Scientist: A phenylalanine on a helix of the bacterial SsrA-binding protein stands out at this site, beside a stretch of strands. What are the sequences of that target and the nanobody facing it? I have these.

Target: MMERKVKVIAKNRKAFHDFIIVQTLECGIVLQGTEVKSLRNGKCSLQDAYAGFPDARNNELFIINLHIAPYEHGTIYNHEPKRNRKLLISQREAVKLRTAVSEKGLTLIPLSIYFSGRYVKVEIALVKAKKKYDKREDAKKKDAEKEIRKKFRL

Starting nanobody: EVQLLESGGGEVQPGGSLRLSCAASGFTIKGYAMSWYRQAPGKQREWVSTIIGVIFTFYAESVKGRFTISRDNAKNTLYLQMSSLRAEDTAVYYCAAAPGAARDGGEVIPGGDSYWGQGTLVTVKP

Colleague: That phenylalanine is target F16, which meets I52, F56 and F58 of the binder's CDR2, while CDR3 runs along target I20 and I21. All the structures and effects here come from computation, with no experimental measurement behind them.

Scientist: The first step changes F to Y at position 56 in CDR2 and G to K at position 100 in CDR3. What happens?

Colleague: F56 lies against target K11, F16, L111 and S112, and G100 grazes target I21 and V22. The variant ranks lower than the start. It has no reliable pose, so contacts cannot tell us which change is responsible.

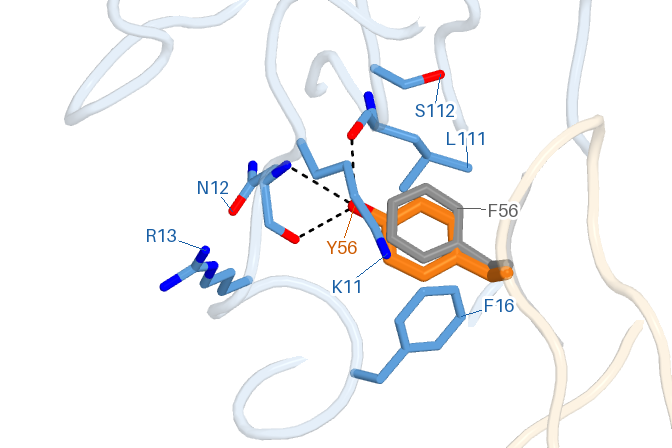
F to Y at position 56 near target K11, F16 and L111, with the old side chain gray, the new one orange and target residues blue. The close-ups each come from a single predicted structure, whose polar contacts are dashed; the discussion ignores those that don't recur across predictions.

Scientist: What about G to P at position 53 in CDR2, with R to G at 103 and G to A at 112 in CDR3?

Colleague: G53 brushes target E123, R103 has a backbone hydrogen bond to target K130, and G112 skims target I148, R149 and F152. This ranks worse, with no dependable pose. Swapping glycines in and out may disturb the shape of the loops.

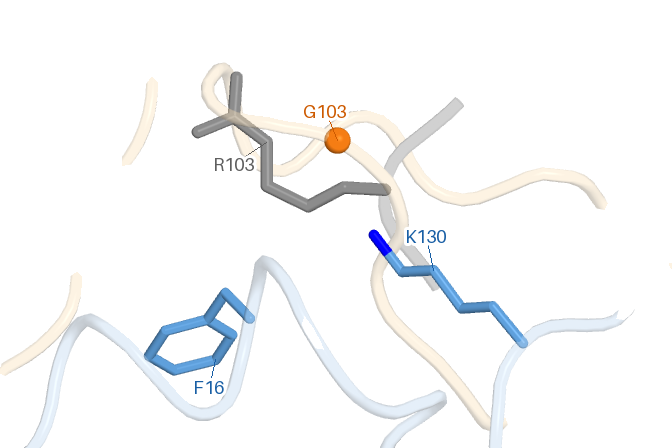
R to G at position 103, with target F16 and K130.

Scientist: Within CDR2, suppose we change G to Y at position 53, V to M at 54 and F to I at 58.

Colleague: G53 sits near target E123, V54 rests on target V6 and Y114, and F58 on target F16. The combination is predicted to bind more weakly. Its placement is uncertain, leaving the cause open, and the start remains the current lead.

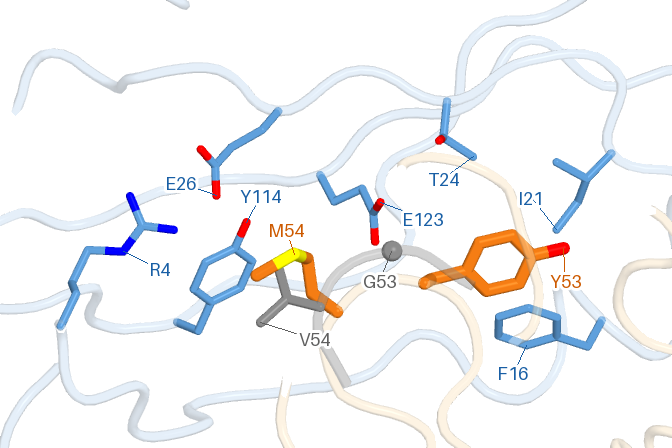
G to Y at position 53 and V to M at 54, near target E26, Y114 and E123.

Scientist: And G to R at position 100 with P to F at 110, both in CDR3?

Colleague: G100 lightly touches target I21 and V22, while P110 leans on target E145. The pair is predicted to be damaging. Both changes add bulk, but without a trustworthy pose, crowding is only a guess.

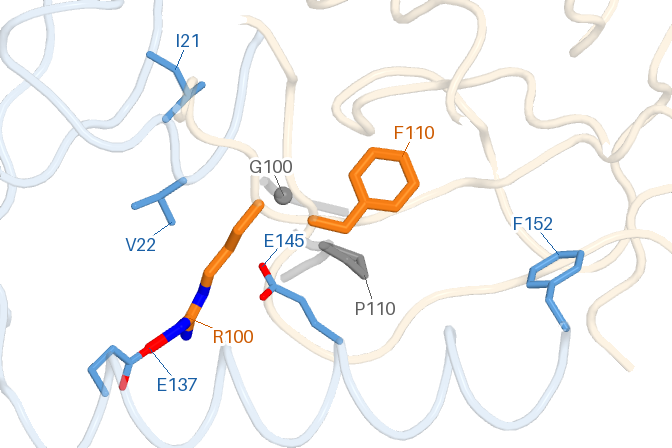
G to R at position 100 and P to F at 110, with target I21, V22 and E145.

Scientist: In the same loop, how do A to Y at position 102 and G to V at 111 fare?

Colleague: A102 contacts target I20, and G111 just reaches target I148 and F152. The variant ranks far higher and becomes the current lead. In a shifted pose, Y102 lies against target I20 and K130, and V111 joins it on I20. Covering that hydrophobic side chain probably helps, though neither change can be credited alone.

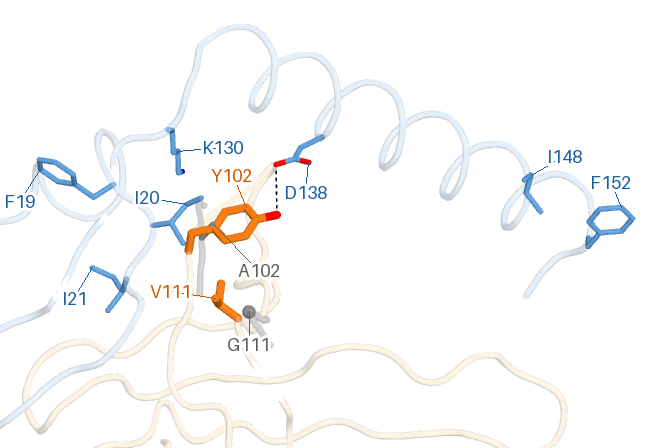
A to Y at position 102 and G to V at 111, with target I20, K130 and I148.

Scientist: Next come E to K at position 107 and V to T at 111.

Colleague: E107, in CDR3, has no lasting target contact, and V111 sits on target I20. These changes are expected to reduce affinity. K107 finds no steady partner, T111 only grazes target I20 and I21, and the pose moves, with binder K30 no longer packed against target E26. Threonine replaces a methyl with a hydroxyl, which may suit this greasy spot less.

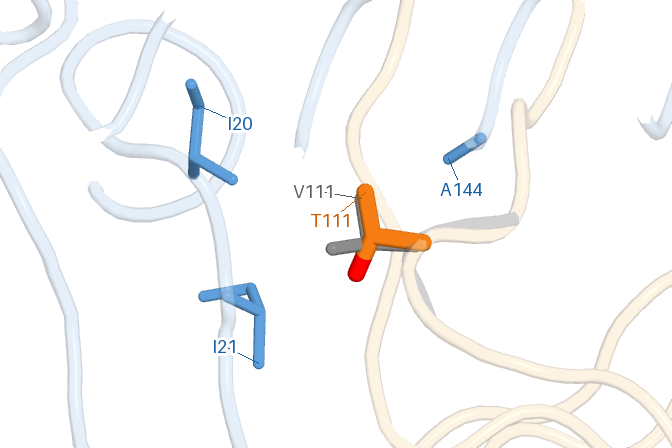
V to T at position 111 beside target I20 and I21, with the old binder laid onto the new pose.

Scientist: What does V to Y at position 54 do by itself?

Colleague: V54 touches target V6 and Y114. Tyrosine is predicted to be advantageous and is carried forward. The binder shifts, Y54 meets target R4, and binder K30 loses its packing and salt bridge with target E26. Aromatic rings can pair well with arginine, but these contacts don't clearly explain the net gain.

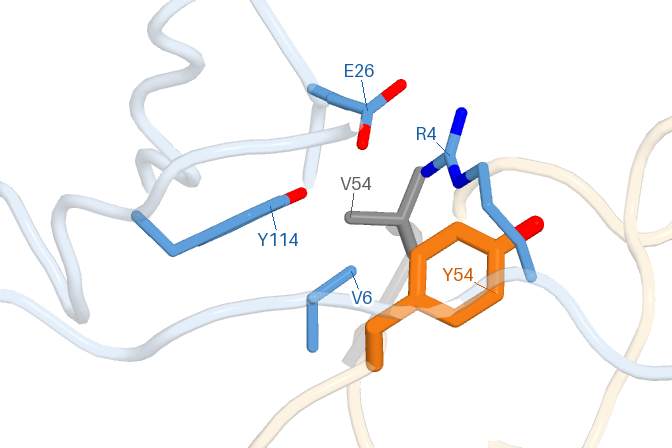
V to Y at position 54, among target R4, V6, E26 and Y114.

Scientist: Back in CDR3, what of G to R at position 100 with A to S at 101?

Colleague: G100 skirts target I21, V22 and Q23, and A101 hydrogen bonds to target I21, backbone to backbone. This ranks far worse than the current lead and gives no reliable pose. Perhaps glycine lets the loop approach that strand closely, although serine could share the blame.

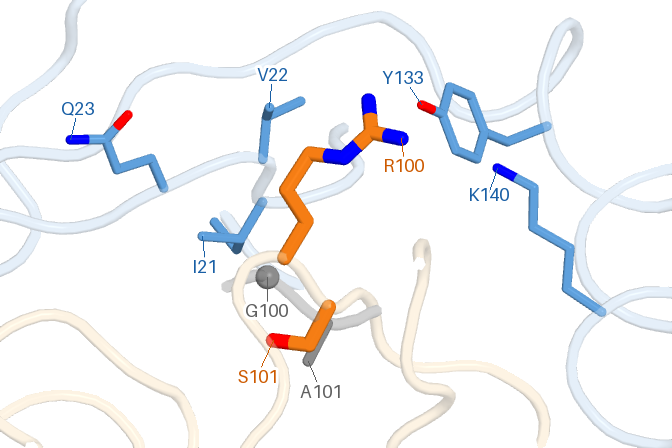
G to R at position 100 and A to S at 101, laid onto the earlier pose beside target I21, V22 and Q23.

Scientist: Another step spans the loops: G to T at position 31 in CDR1, Y to V at 54 and Y to R at 102.

Colleague: G31 has a backbone hydrogen bond to target T24, Y54 touches target R4, and Y102 covers target I20. The result ranks lower. T31 keeps the bond and adds packing on T24, V54 returns to target V6 and Y114, and R102 stays on I20. Losing either ring could be the cost.

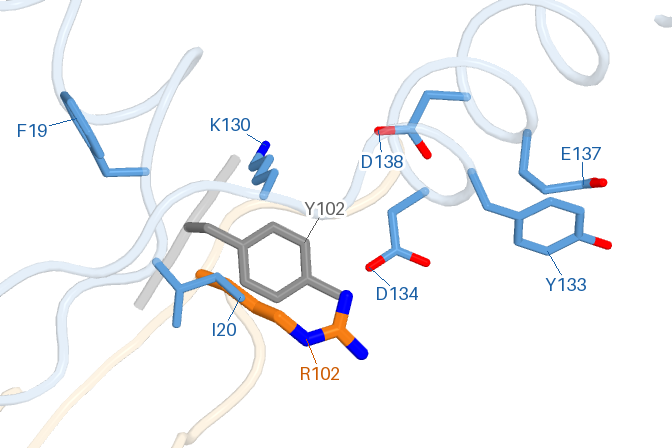
Y to R at position 102, with target I20, K130 and Y133.

Scientist: How about P to A at position 99, Y to F at 102 and D to R at 104, all in CDR3?

Colleague: P99 brushes target V22, Q23 and T24, Y102 rests on target I20, and D104 has no steady partner. Weaker binding is predicted. A99 grazes V22 and Q23, F102 retains I20, and R104 just reaches target D134. The tyrosine hydroxyl might matter, but such similar contacts settle little.

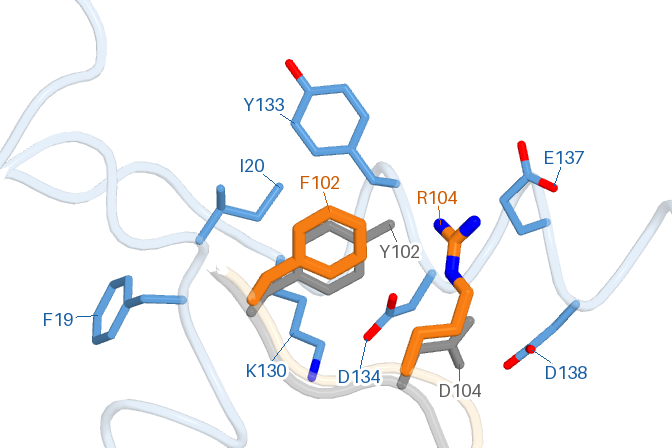
Y to F at position 102 and D to R at 104, near target I20, K130 and D134.

Scientist: And Y to R at position 102 together with V to F at 111?

Colleague: Both old residues press against target I20. The variant ranks worse, although both replacements keep that contact. F111 also reaches target V22 and K128, binder R19 forms a salt bridge with target E3, and binder Y54 picks up target V6. The added contacts don't account for the drop; tyrosine and valine may simply fit around I20 better.

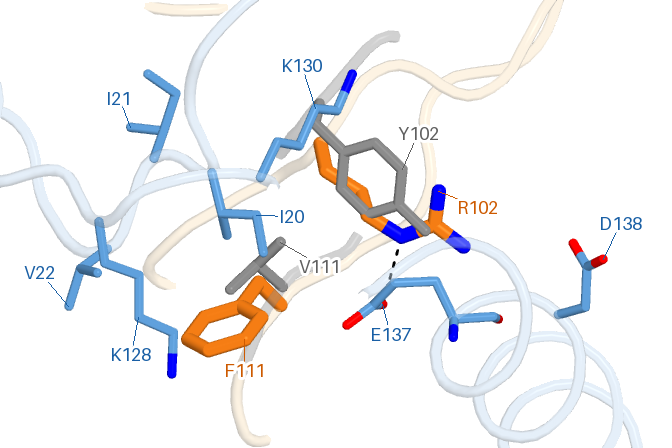
Y to R at position 102 and V to F at 111, with target I20, V22 and K128.

Scientist: In CDR2, what follows from F to I at position 56 alone?

Colleague: In the current lead, F56 sits among target K11, F16 and L111. Isoleucine is predicted to bind far more weakly. It keeps K11 and F16 but loses L111, the pose shifts, and binder R103 comes off target F16. A shorter, branched side chain probably cannot fill the space a ring does.

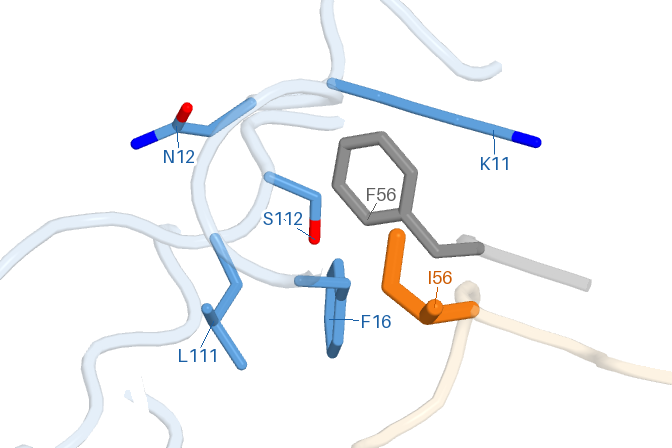
F to I at position 56, beside target K11, F16 and L111.

Scientist: What about F to W at position 56, with P to L at 99?

Colleague: F56 has those same partners, and P99 skims target V22, Q23 and T24. This pair is expected to enhance affinity, and both changes enter the current lead. W56 keeps target K11, F16 and L111, adds N12 and R13, and hydrogen bonds to the L111 backbone. L99 touches as lightly as proline did. The larger ring and its NH are the likelier explanation, though this step doesn't isolate them.

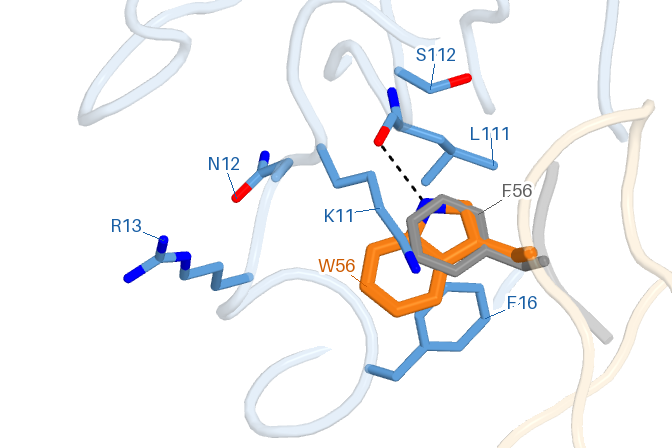
F to W at position 56, with target K11, N12, R13, F16 and L111.

Scientist: On that background, how does Y to V at position 54 do?

Colleague: Y54 now lies on target V6. Valine ranks lower, so tyrosine stays. V54 touches both V6 and Y114 on the target, so the list of partners doesn't explain the loss.

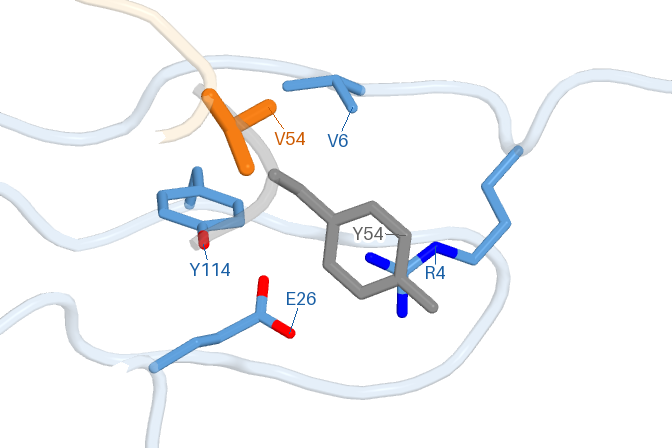
Y to V at position 54, near target R4, V6 and Y114.

Scientist: And next door, I to Y at position 55?

Colleague: I55 nestles among target V8, K11, S112 and Y114. The change is predicted to be severely damaging. Y55 lies on target V6, V8 and Y114 with a backbone hydrogen bond to K11, but the binder moves and its W56 loses target L111. The ring seems too large for isoleucine's niche and may dislodge its neighbor.

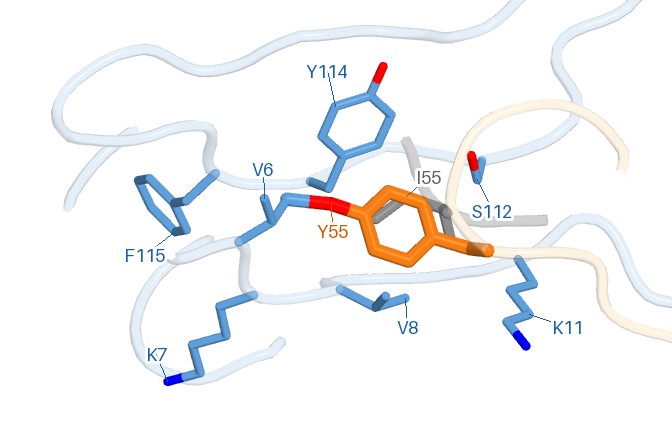
I to Y at position 55, among target V6, V8, K11 and Y114.

Scientist: What comes of G to A at position 53 with G to D at 100?

Colleague: G53 grazes target E123, and G100 does the same to target I21 and V22. The variant ranks far lower, with no dependable pose. Either position may lack room for a side chain, and a charge beside those hydrophobic residues could be costly.

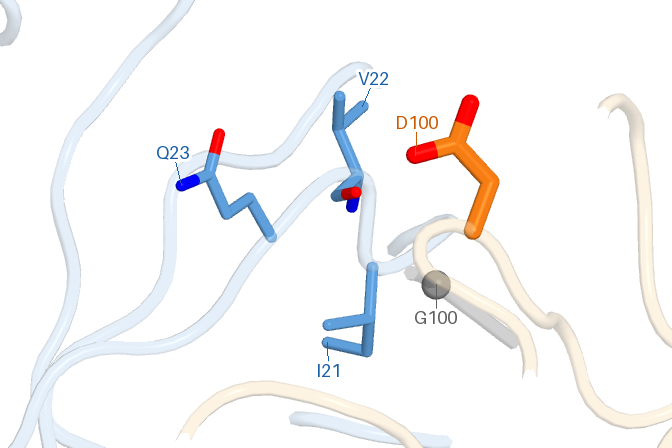
G to D at position 100, laid onto the earlier pose next to target I21, V22 and Q23.

Scientist: Consider Y to V at position 54, with A to L at 98 and R to I at 103 in CDR3.

Colleague: Y54 contacts target V6, A98 has no steady partner, and R103 leans on target F16 with a backbone hydrogen bond to target K130. This is predicted to bind more tightly and becomes the current lead. In a shifted pose, V54 meets target Y114 and E123, with a backbone hydrogen bond to the latter, and L98 brushes target V22. I103 lies against target F16 and H17, with a hydrogen bond involving backbone to each.

Elsewhere, binder G31 now bonds to target T24 backbone to backbone, binder Y32 gains target Q23, and W56 loses its hydrogen bond to target L111. Since valine alone ranks lower, the gain probably depends on L98, I103 or both.

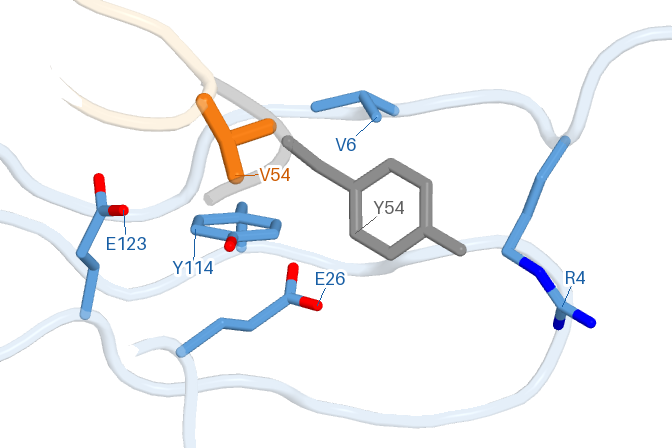
Y to V at position 54, with target V6, Y114 and E123.

Scientist: Which design is best overall?

Colleague: That one, which ranks far higher than the start and has a confidently predicted interface. It carries W56, L98, L99, Y102, I103 and V111, with position 54 back at valine.

Its sequence is: EVQLLESGGGEVQPGGSLRLSCAASGFTIKGYAMSWYRQAPGKQREWVSTIIGVIWTFYAESVKGRFTISRDNAKNTLYLQMSSLRAEDTAVYYCAALLGAYIDGGEVIPVGDSYWGQGTLVTVKP

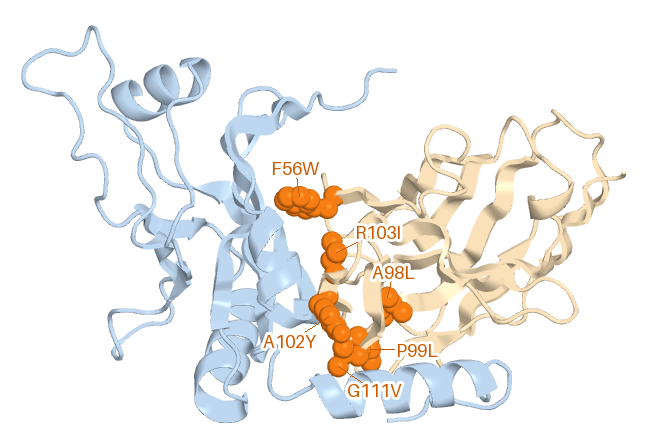
The whole final complex, with the target pale blue, the binder pale orange and side chains that differ from the start as orange spheres.

Scientist: So what does this target want from a binder?

Colleague: The predictions favor a large aromatic at binder position 56, against target K11, F16 and L111, with binder I52, F58 and I103 also gathered around F16. They favor isoleucine at 55, and tyrosine at 102 with valine at 111 over target I20. Backbone hydrogen bonds tie binder G31 and A101 to target T24 and I21. At binder position 54, tyrosine wins the direct comparisons, though the best design has valine.

The clearest things to avoid are isoleucine at 56 and tyrosine at 55. The predictions also favor keeping the binder's glycines at 53 and 100: every variant replacing either ranks lower, though always in company with other changes.